Client: How can a minibinder satisfy the backbone hydrogen bonds of open strand edges while covering hydrophobic patches bordered by charges? That is the problem posed by this target, the glycine cleavage system transcriptional repressor from Thioalkalivibrio.

The target sequence is MVLIGADRPGLLEQVARFAMDAGCNLEDSRMSVLAGVCCISMAVSGNWKTLGKLESRLPRLEADTGFSLIARRVQPGEAPGQAMPYTVDVVALDQVGIVHALAEFFTSRGVNIRDMHTRAFRAQQTGTRMFSANLVIDIPAEQHLASLRGDFLDFCDDLNLDGVLDPIKG

The starting binder is SDKLVIFLMSKEALAAVVAISEGKGSEEDFEEVERSLSEEELKRKIEELSVSQITSYLRIFLSVLRASS

Backbone model:
């Protein structure tokens, strides 16, 4: 996609101005543009009055930017009470499709992927192109962990991935 | 204090978030969902997702794009 009128500094500034004009504080923001695809996420804080004012103005911001806008009220920092966090670590020869295969494996099983960080690197000894991924996932309490871990290891074997799935301490 | 999380997304990003939420993770899947659904339909599907889910699926999408380039 080509982003018509997408001035990245101007876009983020425009969104920040909407928050400021409503009396809200911009706590965190991230703008990402890859291959002409743009997305912005931001966290804004305030009270009922200022957040309500901001929310009432969001349709104008959506219309002015031409992007689709999604807004959510959130509570600070609470994980779902019915799911437990786990880490997934994968290392492999760099190959097409590993990221989407990981996403499909977990989401098709009802396991939420909370976060994913990937990198490509070269092995020092051989110069071989390598891939690593670290995921944080939320496994529902009703999931049978041993079965999920076994399925994950089979998935890794099928794709020649070196992967582990371990719990996170809190 | 209360917080509001705002996402501004192109149709491609909306489609990718929806596709990933349904267990699909390829660029071909993202393109098919984008062609099949309107922006309004995509937004309606995303309303069922939490902030954590939307954030995660956007990161997955960006990782797929980075890996393909």
């Amino acid at each position: 996609m080509v982003l018509i009128g997408a001035d990245r500094p101007g876009l983020l500034e425009q969104v920040a101005r909407f928050a400021m004009d409503a009396g809200c504080n911009l706590e965190d923001s991230r703008m990402s543009v890859l291959a002409g695809v743009c997305c912005i996420s931001m966290a804004v804080s305030g009270n009922w009055k200022t957040l309500g004012k901001l929310e009432s103005r969001l349709p104008r911001l959506e219309a002015d930017t031409g992007f689709s806008l999604i807004a959510r009220r959130v509570q600070p920092g609470e994980a779902p009470g019915q799911a437990m966090p786990y880490t997934v670590d994968v290392v492999a020869l760099d190959q097409v499709g590993i990221v989407h295969a990981l996403a499909e494996f977990f989401t098709s099983r009802g396991v939420n992927i909370r976060d994913m960080h990937t990198r490509a690197f070269r092995a020092q000894q051989t110069g071989t192109r390598m891939f690593s991924a670290n995921l944080v996932i939320d496994i529902p309490a009703e999931q049978h962990l041993a079965s999920l871990r076994g399925d994950f290891l089979d998935f890794c074997d099928d794709l020649n991935l070196d992967g582990v799935l371990d719990p996170i301490k809190g | 204090s209360d917080k509001l999380v705002i996402f501004l997304m192109s149709k491609e990003a909306l489609a990718a978030v929806v596709a990933i939420s349904e267990g699909k993770g390829s660029e071909e899947d993202f393109e098919e969902v984008e062609r099949s659904l309107s922006e309004e339909e995509l937004k309606r599907k995303i309303e069922e997702l939490s902030v954590s889910q939307i954030t995660s699926y956007l990161r997955i999408f960006l990782s797929v794009l980075r890996a393909s380039s």

Consultant: The binder's strand pairs between target strands around M42 and I70, while its fourth helix lies across target L34, V37 and I113. All structures here are computed, and all effects come from comparing predicted interfaces, not from measurement. Each mutant is built on and judged against the reference, the best binder so far.

Client: What does F7D/L8R/Q53F do?

Consultant: It scores far below the start, with no reliable placement on the target. Binder L8 normally sits among target V15, I40, F67 and L69, and binder F7 rests on target S41. Burying charge along this strand is probably costly, but neither edit is separated from Q53F in the fourth helix.

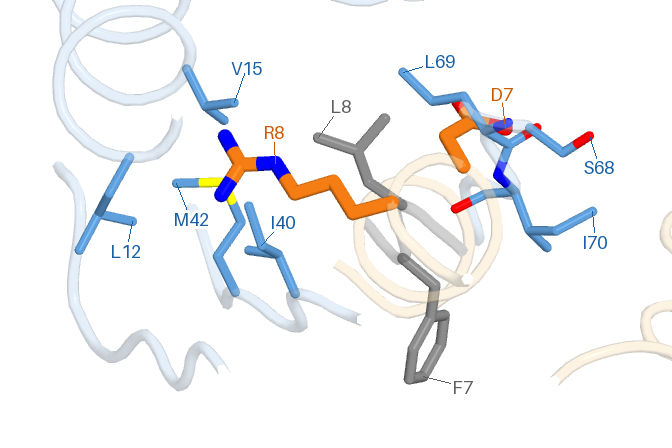
L8R and F7D are overlaid on the reference pose near target V15, I40 and I70, with old side chains gray, new ones orange and target residues blue. The close-ups each come from a single predicted structure, whose polar contacts are dashed; the text counts only contacts that most of the models share.

Client: And F7T alone?

Consultant: It is predicted to be neutral, so the start stays. Threonine keeps the backbone pairing with target I70 and swaps packing against target S41 for a hydrogen bond, suggesting that the ring is dispensable.

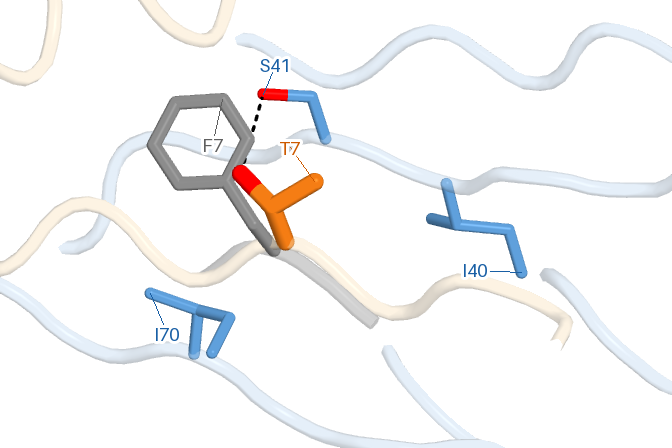
F7T is shown with target I40, S41 and I70.

Client: What about L62F, in the fourth helix?

Consultant: Computed binding goes up, and this becomes the reference. Leucine touches target S32 and L34; phenylalanine also reaches V37 and C39, apparently covering this mostly nonpolar surface more fully.

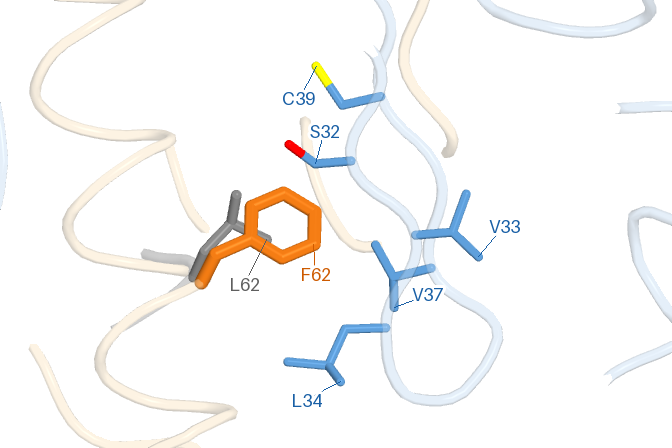
L62F faces target S32, L34, V37 and C39.

Client: How does V5I/F7G/E39K fare?

Consultant: It scores far below the reference, and its pose is uncertain. Glycine removes the side chain lying on target S41 and I70 and may destabilize the strand. The bulkier binder I5, or replacing binder E39, which hydrogen-bonds to target S68 from the third helix, could also matter.

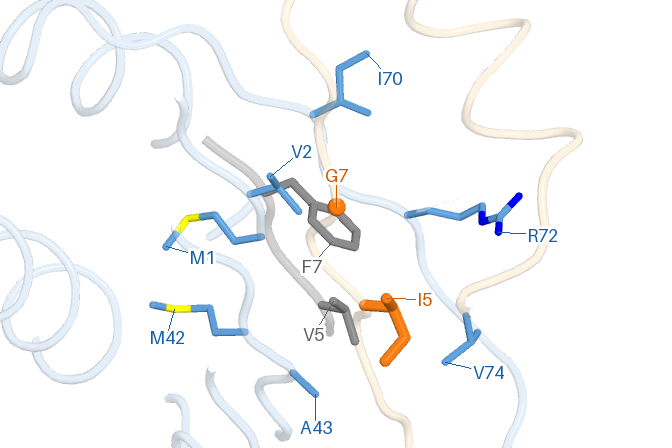
V5I and F7G appear with target A43, I70, R72 and V74.

Client: And A13G/F62A?

Consultant: Computed binding goes down. Binder A62 only grazes target L34, giving up the ring's packing. Binder position 13 has little target contact either way, but glycine may loosen the first helix, so both edits could contribute.

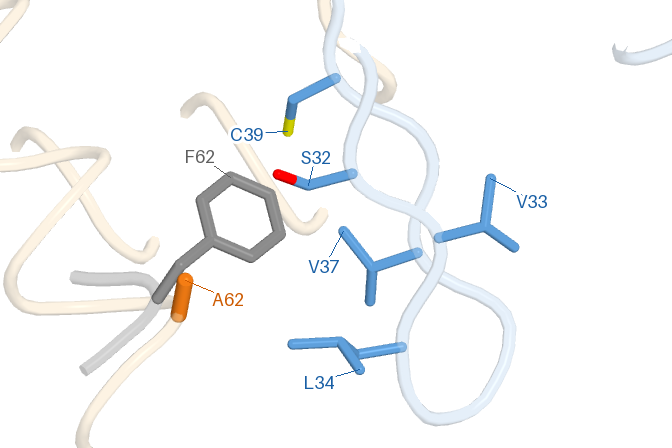
F62A is shown beside target S32, L34, V37 and C39.

Client: What happens with G25Y, in a loop?

Consultant: It is predicted to be beneficial and is carried forward. Glycine makes no lasting contact, whereas tyrosine lies against H100, A103 and E104 of a target helix, probably giving the loop its own anchor.

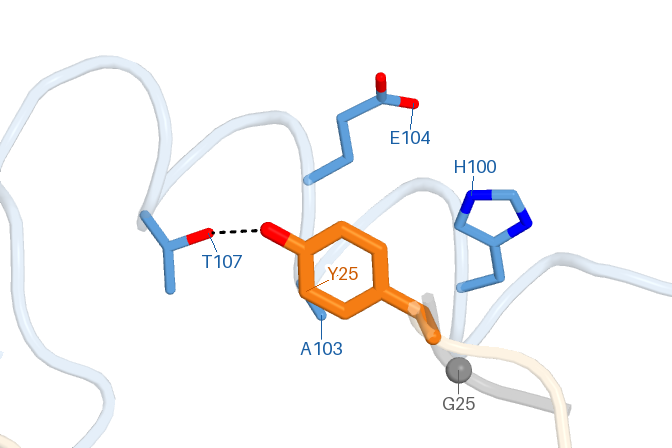
G25Y appears with target H100, A103, E104 and T107.

Client: How about L14S/F61W?

Consultant: It scores below the reference. In the first helix, serine largely loses leucine's packing against target S68; in the fourth, the larger ring shifts from target V37 to C38. Either change could be responsible.

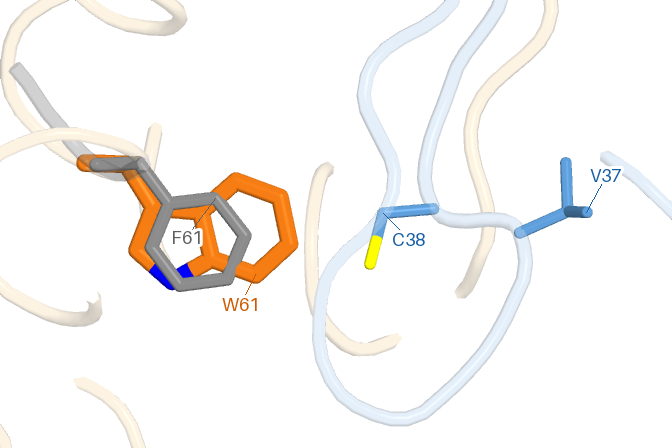
F61W is shown next to target V37 and C38.

Client: What does S10P do, just after the strand?

Consultant: Computed binding holds steady, and the reference stays. Proline settles against target F67, which serine only brushes, but binder M9 and L58 each lose a packing partner, perhaps offsetting that.

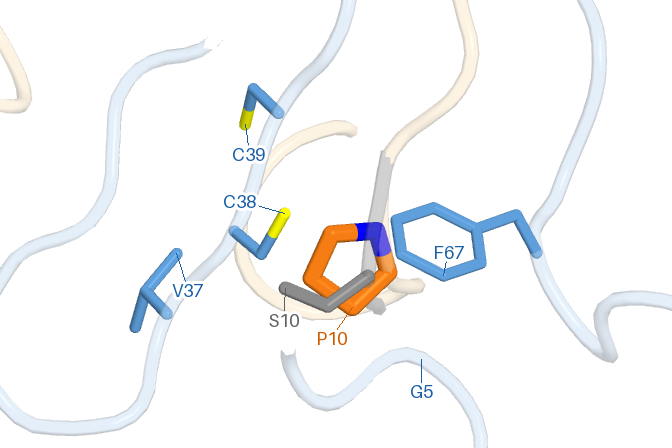
S10P is drawn with target V37, C38 and F67.

Client: And D2S/Y25F/S52A?

Consultant: It scores about level with the reference and is not kept. Binder S2 retains backbone pairing with target G46 but loses the salt bridge to R73. The ring at 25 keeps its partners and adds target T107, while position 52 still skims target N112. Small effects may cancel.

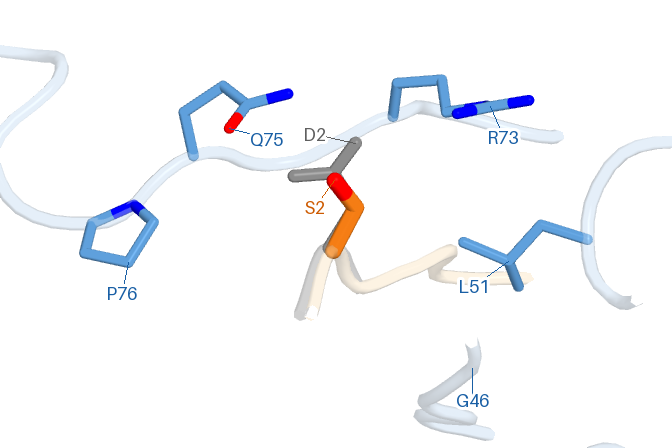
D2S appears near target G46, L51 and R73.

Client: What of D2Q/Y25S/S56E?

Consultant: Computed binding goes down sharply. Binder S25 loses the ring's hold on the target helix, and E56 loses serine's hydrogen bond to the backbone of target I113. Binder Q2 trades the salt bridge with target R73 for a hydrogen bond and touches W48. The first two losses seem likelier causes, though no edit is isolated.

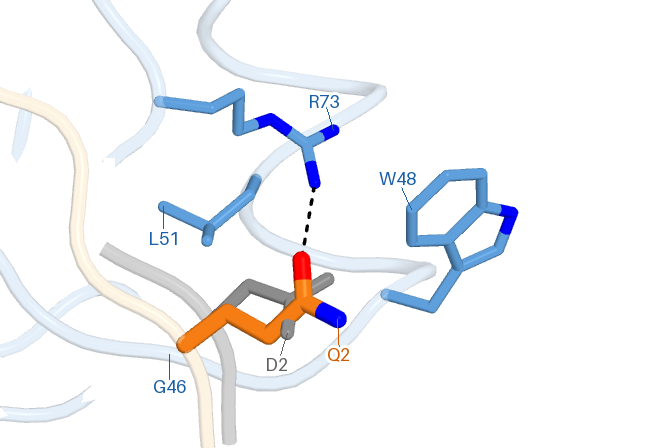
D2Q is shown near target G46, W48 and R73, with the old binder overlaid on the new pose.

Client: How does Y25F/S63A compare?

Consultant: It scores above the reference and replaces it. Phenylalanine keeps tyrosine's contacts. Alanine loses a hydrogen bond to the backbone of target M116 but still packs against that residue, and may suit both the fourth helix and this nonpolar neighbor better. The credit belongs to the pair.

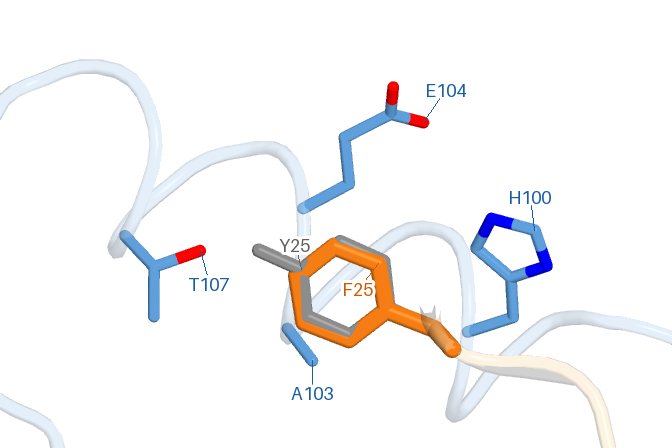
Y25F is drawn with target H100, A103, E104 and T107.

Client: What about V5R, in the strand?

Consultant: It is predicted to be neutral and is set aside. Arginine keeps the backbone pairing and adds a salt bridge to target D28, a hydrogen bond to S41 and packing against M42 and A43. The cost of desolvating and ordering it may cancel those gains.

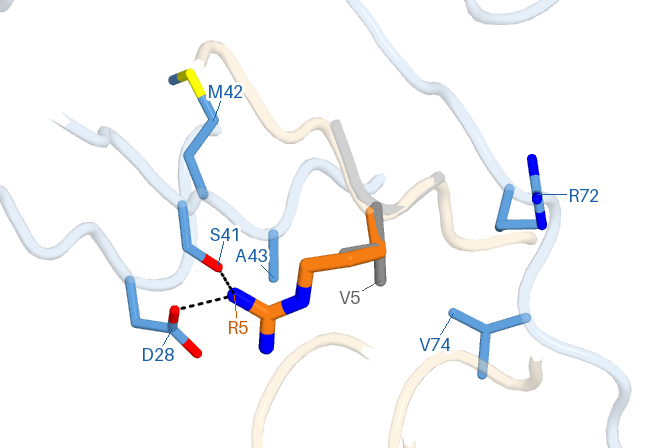
V5R appears with target D28, S41, M42 and A43.

Client: And S1N/S10F/E39S?

Consultant: Computed binding is essentially unchanged, so the reference stays. Binder N1 meets target G46, and F10 spreads over target M1, G36, V37, C38 and F67, while binder S39 loses the hydrogen bond to target S68. The contacts alone do not explain the tie.

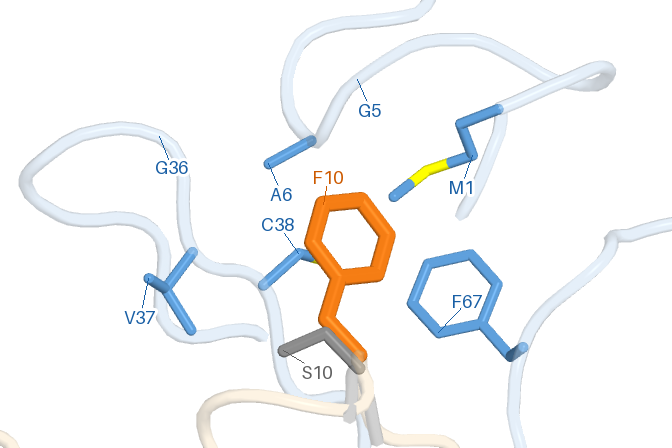
S10F is shown among target M1, G36, V37, C38 and F67.

Client: What does L4F/V64F do?

Consultant: It is predicted to be deleterious. In the strand, binder F4 leaves target V44 and L54 for L51, suggesting that a ring fits leucine's pocket poorly. Binder position 64 only grazes target V99 either way, though its edit may contribute.

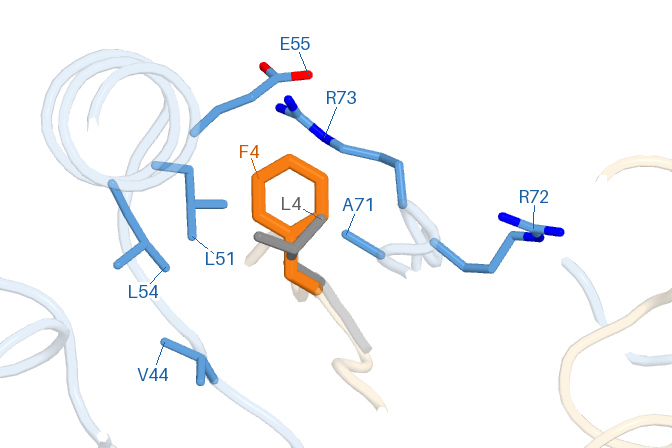
L4F is drawn with target V44, L51, L54 and E55.

Client: How about S10P/S52A/R59Q?

Consultant: Computed binding goes up, making this the reference. Binder P10 rests on target V37 and F67, and binder A52 on target N112, all of which the serines only brush. In the fourth helix, glutamine gives up a salt bridge with target D115 but removes a positive charge beside target R30 and hydrogen-bonds to the backbone of M116. Relieved repulsion is plausible, but R59Q is not isolated.

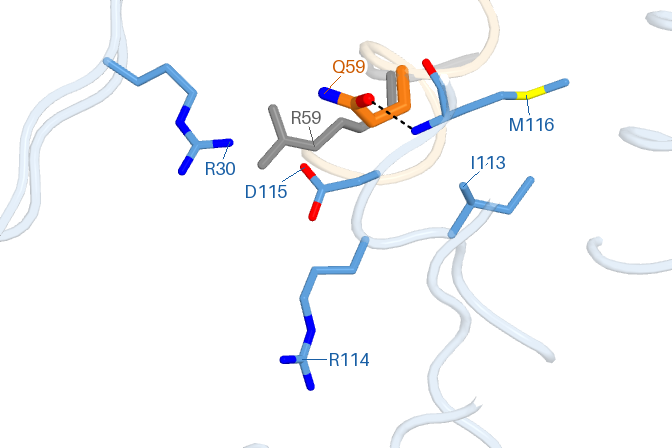
R59Q appears with target R30, R114, D115 and M116.

Client: And V64I?

Consultant: It scores about the same and is not kept. Isoleucine, like valine, scarcely reaches target V99 from the fourth helix.

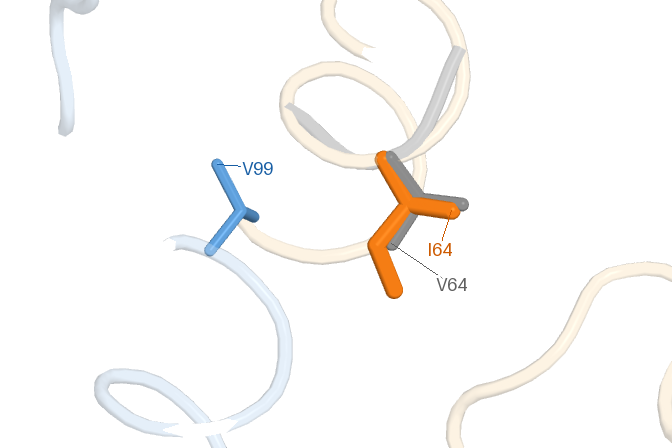
V64I is shown near target V99.

Client: What happens with L8M?

Consultant: The predicted effect is neutral, so leucine stays. Methionine keeps the same partners and adds target T65, suggesting that this pocket accepts another nonpolar chain of similar size.

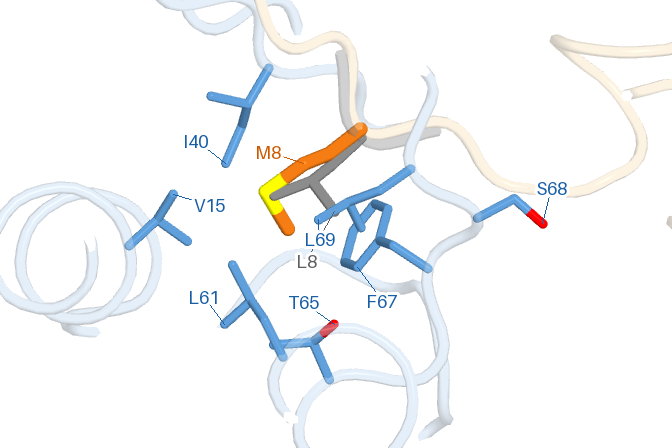
L8M is drawn among target V15, I40, T65, F67 and L69.

Client: And D2V/M9W?

Consultant: It scores below the reference. At the strand's two ends, binder V2 gains packing against target L51, and binder W9 adds hydrogen bonds to target I40 and S41. However, binder L8 loses packing against target I40, and binder P10 against target V37. Tryptophan may crowd its neighbors, though the edits are not separated.

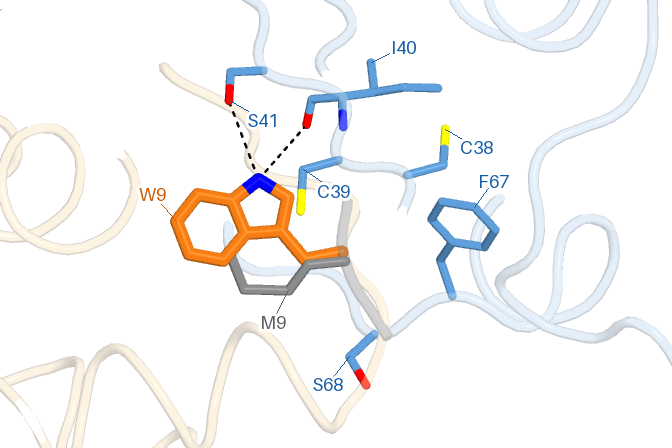
M9W appears with target C39, I40, S41 and S68.

Client: Which design is best overall?

Consultant: The one carrying S10P/G25F/S52A/R59Q/L62F/S63A, which scores far above the start and has a confidently predicted interface.

Its sequence is SDKLVIFLMPKEALAAVVAISEGKFSEEDFEEVERSLSEEELKRKIEELSVAQITSYLQIFFAVLRASS

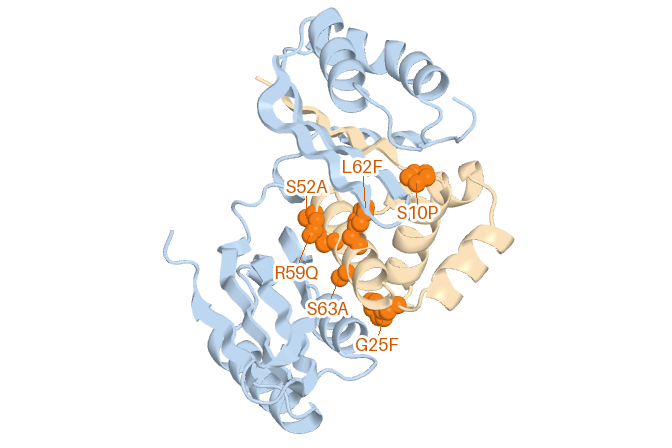
The final complex shows the target in pale blue and the binder in pale orange, with side chains that differ from the start as orange spheres.

Client: So what does this target want from a binder?

Consultant: The predictions favor a strand paired through binder positions 2 to 9, with leucine at 4, phenylalanine or threonine at 7, and leucine or methionine at 8. The clearest gains come from aromatic rings at 62, over target L34 and V37, and at 25, against target H100, A103 and E104. With evidence only from combined edits, the predictions also favor small residues at 52, 56 and 63, uncharged glutamine at 59, and proline at 10, which is neutral alone.

They disfavor combinations that put charges at 7 and 8, glycine at 7, bulkier rings at 4, 9 or 61, or small side chains at 25 or 62.